Side-chain recognition between a minibinder and a KARI Rossmann domain protein

The target is a Methanomicrobium protein containing a ketol-acid reductoisomerase (KARI) N-terminal Rossmann domain. Its binding site combines a proline-rich loop and the helix after it with a patch of aromatic side chains, bordered by arginines and acidic residues.

Target sequence: MINRDVLSDYFAQNCGGRIAGVIGYGAEGAVCAECLRGAGINAVVGVRPGPSWERASTAGFEVYFISDAVAMSDIVLITHPPAIFEAIFPRFVRPFLRAGQELWFLDSNCLLLLHPDCPRRDEFALPEGVKIRIVGTDDFC

Starting minibinder, 92 residues: MSEELREMVLSLMDEIEEEEGEYLDPPEFIAVLLRKVKERASKEDAKEILEVFEEYLENFLEYFKERKMTEEAVEEAEKELEAVRELKKEFS

Modelled complex:
């Protein structure tokens, strides 16, 4: 369980002045979105239509489809486990990444899919100028 | 139309997301949803539930177009609608 005060402080120190796109709104995604908002960060939520969309909207977040949230954000925060990340990244995330964005991961195991030896490496290759970070760390990967 | 049926559909979608994760391709998601509906409802109720889900998706598709969301958002909603409409034919 992520300590909310620690997470809010982390976001305050690292996200200021930028739009954070929270991709996914399950239990962990909701905590991230709440902590970003509590830290004064402009956060939007990227999910598909359905109960996650309804919950995020009721909680007061601006909600978009995944690809739209990625396109408008400076920080793209992936809150999904590796299996879900694998399903959505080539279709809804990678095509909308651009130089200057940061791609942040809550679950560091998602980075295994970005490895050069991945069978789908062309679909998971990052565009030039996109930096990677694992939530909770001080440095980019 | 019915608030009870809409809430049941959303509850079933939430159950699927908990069991399978937040994302399945639209045909797979709709197939799982239908299976869960059939376990809990008559054929007549299942048809009505699919109609409610179809309306839900039509509203989102229209919303996505009005907001000028990405082509990917529109296409995904269109795929879900197609999957629902194909399954509705089984209840005609």

All structures here, and all gains, losses and ties in binding, are computed rather than measured. Each mutant is compared with the parent sequence, the best design up to that point.

At the start, binder helices 1 and 3 surround the target stretch from Pro49 to Arg55. Helix 4 covers target Phe65, Phe92 and Phe96, and the loop after helix 1 lies near target Arg48 and Arg91.

1. Under R6H, F60L and M69Y, predicted binding is far worse. In the parent, binder Arg6 pairs with target Glu54, Phe60 rests on target Pro49 and Trp53, and Met69 lies against target Tyr64 and Asp68. The mutant cannot be placed reliably, so the loss of a charge and of the ring at position 60 is only a plausible cause. The parent stays.

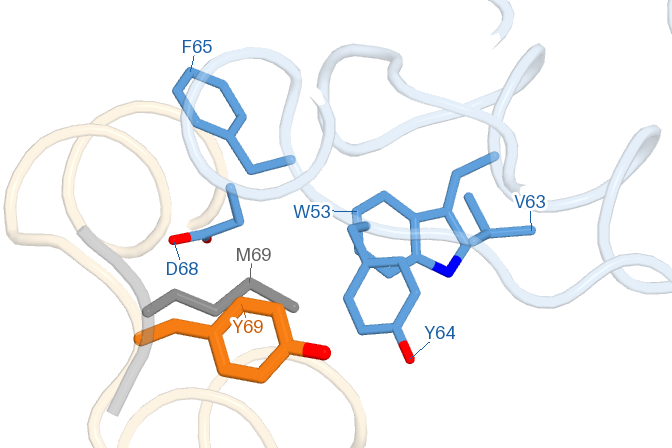
M69Y, with the old side chain gray and the new one orange, beside target Trp53, Tyr64 and Asp68 in blue. Throughout, dashed lines are the polar contacts of just the one model drawn; only those that persist from model to model count as bonds in the text.

2. Note on E17D, E20W and E22Q: predicted binding stays about level. Binder Asp17 trades a faint contact with target Ser52 for a salt bridge to target Arg48. Binder position 20 still has no lasting partner, and position 22 still only grazes target Ile84. The new bridge brings no evident net gain, and none of the mutations is kept.

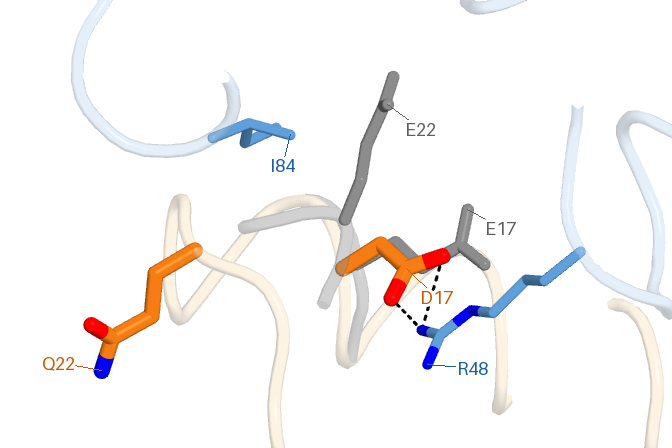
E22Q and E17D near target Arg48 and Ile84, with the old binder laid onto the new pose.

3. Our calculations indicate that E20Y with T70S favors complex formation. Binder Tyr20 brushes target Ile84. Ser70, in the loop before helix 4, keeps threonine's hydrogen bonds to target Asp68 and its contact with target Phe96, but lets go of target Ser67. Elsewhere, binder Glu17 gains a salt bridge to target Arg55, and binder Glu22 reaches target Gly24 and the backbone of Tyr25. The benefit may therefore be indirect, and neither mutation can be credited alone. Both enter the parent sequence.

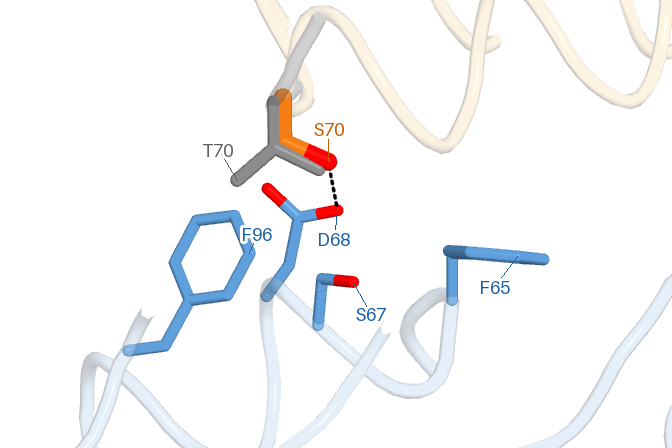
T70S beside target Ser67, Asp68 and Phe96.

4. The pair D25T and E72M is worth a look, because it greatly impairs modelled binding. Binder Asp25 has no lasting contact in this parent, and Thr25 only skims target Arg91. Binder Met72 adds target Phe65 and Ser67 to glutamate's contacts with Phe92 and Phe96. However, binder Glu22 loses its hold on target residues 24 to 26, suggesting that a disturbed loop outweighs the added packing. The pair is dropped.

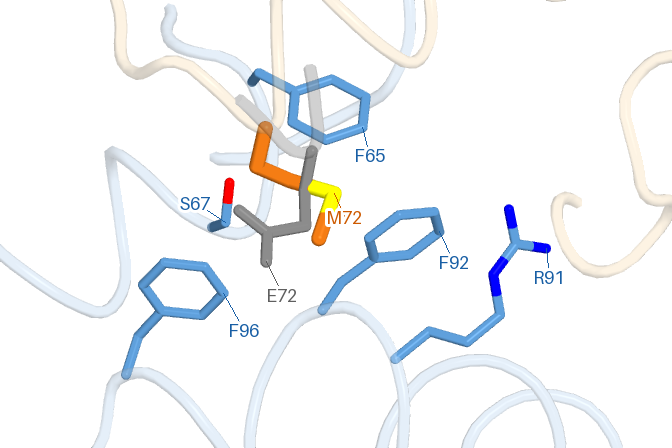
E72M among target Phe65, Ser67, Phe92 and Phe96.

5. Under D14E and M69R, binding is expected to be much worse. Binder Glu14 preserves aspartate's contacts with target Pro51 and Arg55. Arg69 stays against target Tyr64 and Asp68 but loses methionine's contact with target Trp53, while binder Phe64 and Arg67 also shed contacts. A charged group may fit poorly in this aromatic cluster. Neither mutation is retained.

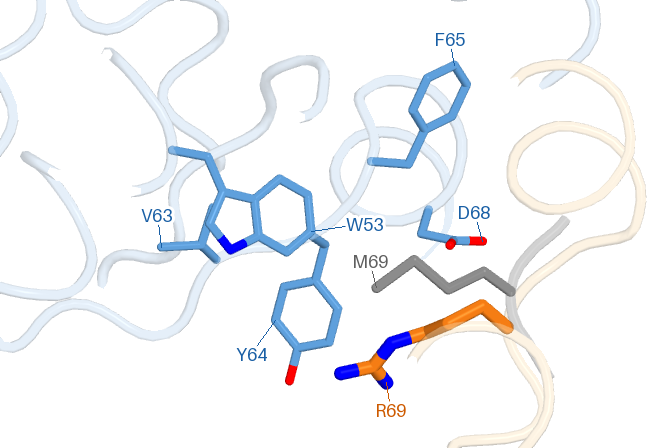
M69R beside target Trp53, Tyr64 and Asp68.

6. Note on R6L, E17M and F60Y: computed binding falls steeply. Binder Arg6 is only marginally engaged here, but Glu17 hydrogen-bonds to target Ser52 and pairs with target Arg55, roles methionine cannot fill. Binder Tyr60 adds a hydroxyl to a ring that rests on target Pro49 and Trp53. No dependable complex emerges to show which change matters, and the parent stands.

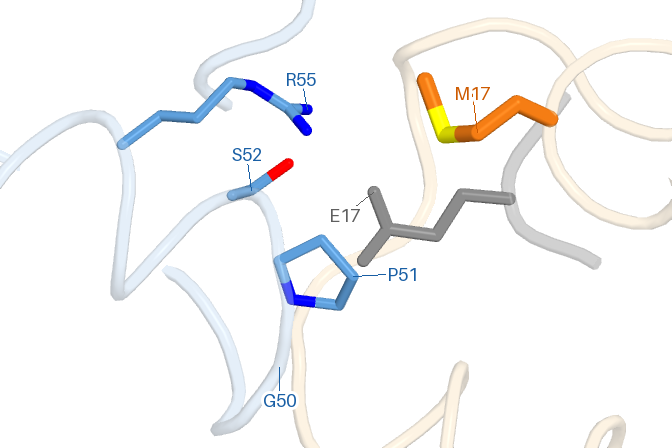
E17M near target Pro51, Ser52 and Arg55, with the mutant laid onto the earlier design's pose.

7. Calculations indicate that Y23G, E72M and L87A together favor the complex. Binder Gly23 gives up tyrosine's packing against target Ala87, Ile88 and Phe92, and bonds to target Arg91 through its backbone instead. Neighboring Glu22 shifts onto target Val47 and forms backbone-mediated hydrogen bonds with target Arg48, perhaps because glycine frees the loop to settle. Binder Met72 offers a nonpolar surface to target Phe92 and Phe96, while binder position 87 stays out of contact. E72M also occurs in mutant 4, so the accompanying changes appear to matter. All three join the parent sequence.

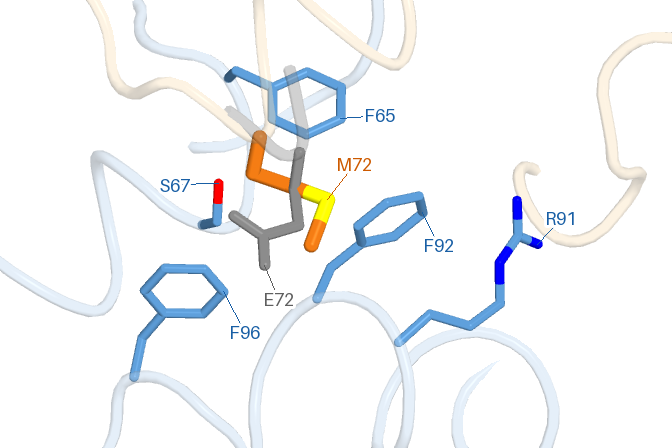
E72M with target Ser67, Phe92 and Phe96.

8. The set M13F, E17Q and E22L merits a look, because it severely weakens predicted binding. Binder Phe13 covers target Gly50 and Pro51 as methionine does, but Gln17 loses the hydrogen bond to target Ser52. Leu22 touches target Arg48, Ile66 and Ile88 without glutamate's hydrogen bonds to Arg48 and His80, and the backbone bonds of binder Gly23 and Leu24 vanish too. Nonpolar contact seems a poor substitute for this network. The parent is unchanged.

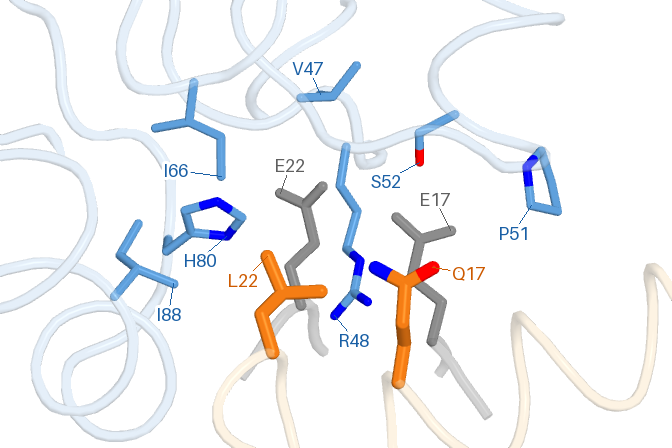
E22L and E17Q with target Arg48, Ser52, Ile66 and His80.

9. Under L10K, M13Y and E22N, modelled binding is far poorer. Binder Lys10 gains a salt bridge to target Glu54, but binder Arg6 loses its own, and Tyr13 keeps target Pro51 without Gly50. The shorter Asn22 still bonds to the backbone of target Arg48, yet no longer reaches target Val47 or His80. An exchanged bridge probably cannot pay for a looser loop, and the mutant is set aside.

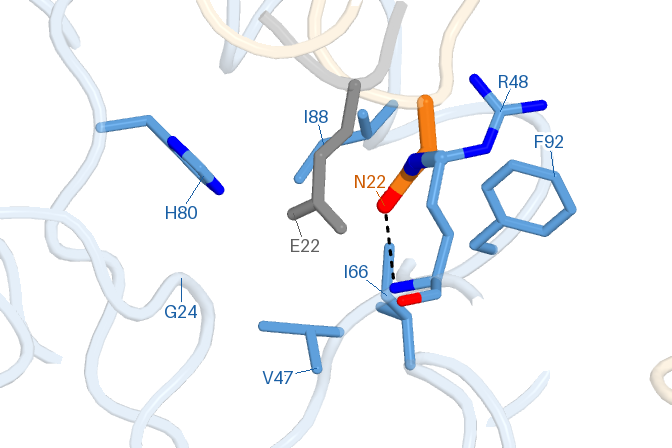
E22N among target Val47, Arg48, Ile66 and His80.

10. Note on L24I and F64G: predicted binding drops sharply. Glycine removes the helix 3 ring that spans target Pro49, Trp53 and Phe65, and tends to destabilize helices. Branched Ile24 could also strain the binder's backbone bond to target Arg48. Both readings rest on the parent, which is kept, since the mutant's position is uncertain.

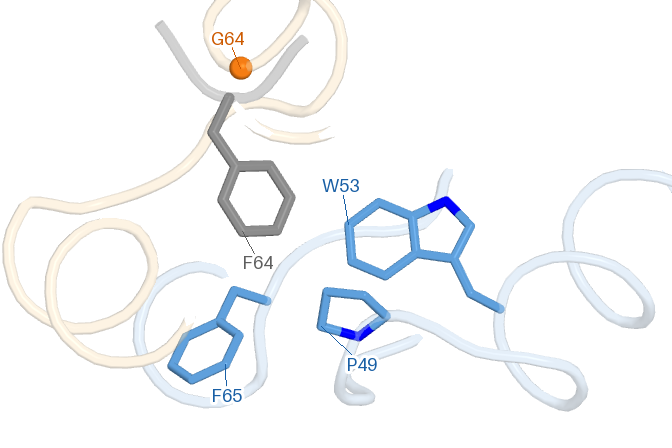
F64G near target Pro49, Trp53 and Phe65, with the mutant laid onto the earlier design's pose.

11. Our calculations indicate that L5Q, M8L and S11E are roughly neutral toward complex formation. These helix 1 positions have no persistent target contact before or after, which may explain the tolerance, although binder Leu10 and Met13 lose some packing. The mutations are not carried forward.

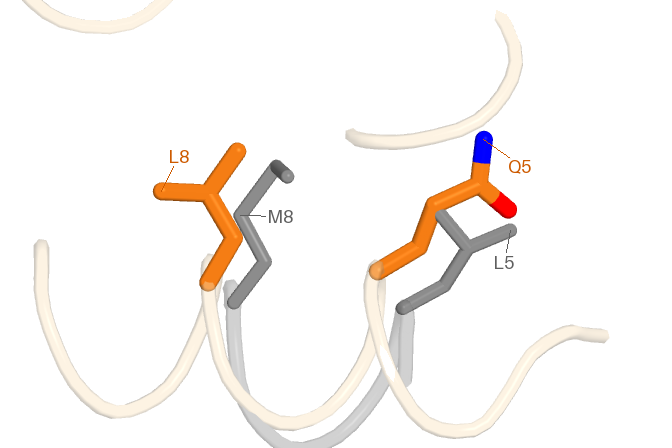
L5Q and M8L, with no target residue close enough to be drawn.

12. The pair G21W and P26Y deserves a look, because it strongly impairs computed binding. Binder Trp21 gains packing against target Pro81 and Ile84, whereas Tyr26 makes only glancing contacts. Binder Gly23 loses its backbone bond to target Arg91. Glycine and proline have distinctive backbone preferences, so replacing them may distort the loop and the start of helix 2. The parent remains.

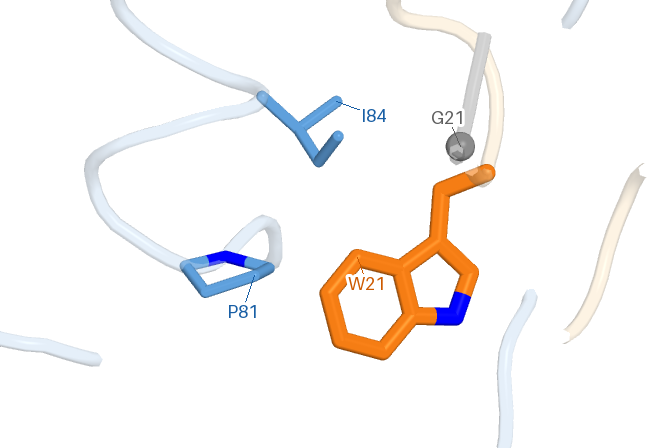
G21W beside target Pro81 and Ile84.

13. Under E17K and Y56G, predicted binding is much worse. In the parent, binder Tyr56 lies against target Gly50 and Glu54 and hydrogen-bonds to both, while Glu17 bonds to target Ser52. The mutant deletes that ring and reverses a charge near target Arg55. Either could be costly, but no trustworthy bound arrangement is found. Both mutations are discarded.

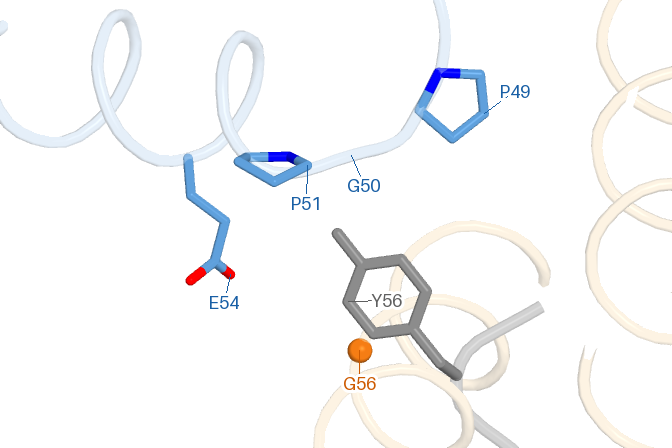
Y56G near target Pro49, Gly50, Pro51 and Glu54.

14. Note on R6K, E22R and L24V: expected binding goes down. Binder Lys6 fails to keep the salt bridge to target Glu54, and Val24 loses the backbone bond to target Arg48. Binder Arg22 retains its own backbone bond there, but leaves target His80 and sets a positive charge beside Arg48, which is probably repulsive. The parent is retained.

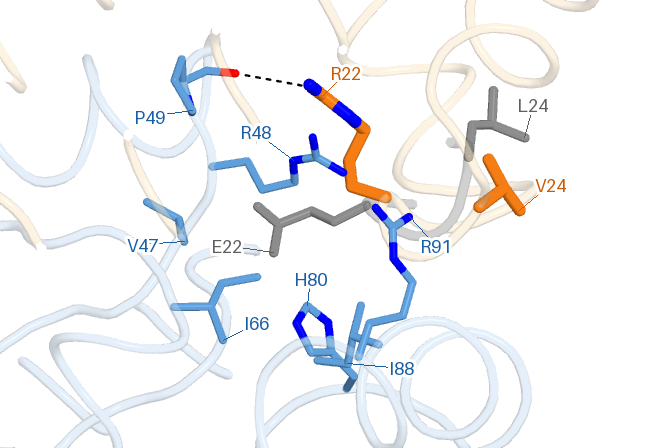
E22R and L24V with target Arg48, Pro49, His80 and Arg91.

15. By calculation, L10K, L24F and F64L strongly disfavor the complex. Binder Lys10 loses leucine's contacts with target Pro51 and Glu54. Leu64 merely grazes target Trp53, where phenylalanine also reaches Pro49 and Phe65. Binder Phe24 keeps its backbone bond to target Arg48 and adds another to target Arg91, so lost packing on the helices is the likelier cause. Nothing is carried forward.

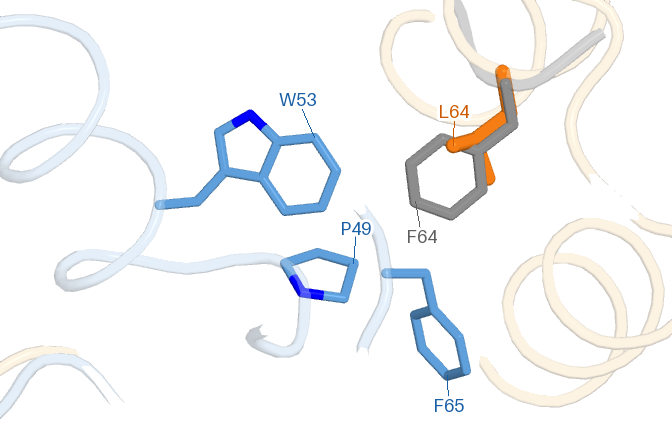
F64L beside target Pro49, Trp53 and Phe65.

16. The set L10I, E22F and R67H is worth a look, because it lowers predicted binding. Binder Phe22 keeps much of glutamate's packing and its backbone bond to target Arg48, but not the side-chain hydrogen bonds. Ile10 loses contact with target Glu54, and binder His67 gives up arginine's hold on target Val63 and Tyr64. These losses plausibly add up, and the parent stays.

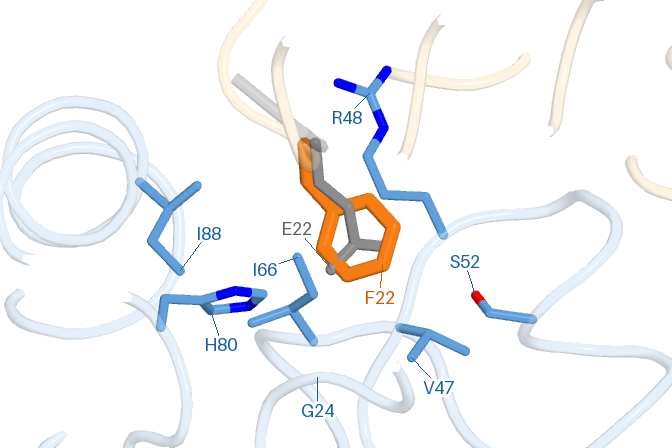
E22F among target Val47, Arg48, Ile66 and His80.

The best design is mutant 7, which carries E20Y, Y23G, T70S, E72M and L87A and is predicted to bind far better than the starting minibinder.

Final sequence: MSEELREMVLSLMDEIEEEYGEGLDPPEFIAVLLRKVKERASKEDAKEILEVFEEYLENFLEYFKERKMSEMAVEEAEKELEAVREAKKEFS

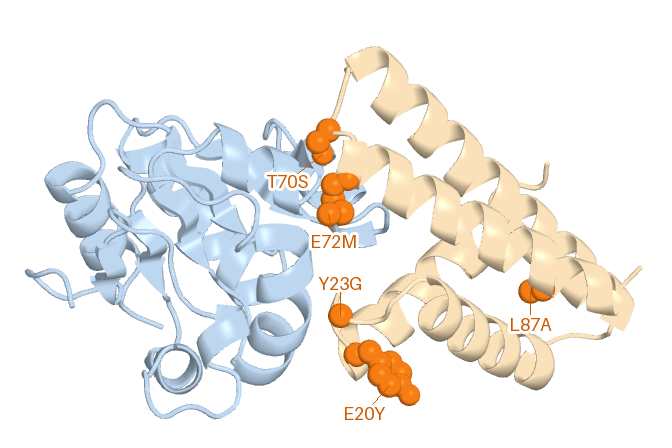
The final complex, with the target pale blue, the binder pale orange and the side chains that differ from the start as orange spheres.

Because every mutant combines mutations, preferences at single positions are inferences. Around target Pro49 to Trp53, the predictions favor aromatic rings at binder Tyr56, Phe60 and Phe64, supported by aliphatic Leu10, Met13 and Met69. At the rim they favor complementary charges: binder Arg6 for target Glu54, Asp14 for target Arg55, and the unvaried Glu76 and Glu80 for target Arg48. A small hydroxyl side chain at binder position 70 suits target Asp68, and methionine at 72 can cover target Phe92 and Phe96.

In the binder loop, the predictions favor Gly23 together with Glu22, which then hydrogen-bonds to target Arg48 and His80. They disfavor mutants that replace this engaged glutamate, remove the helix 3 rings, put positive charges at binder positions 10 or 69, or exchange binder Gly21 and Pro26 for bulky residues.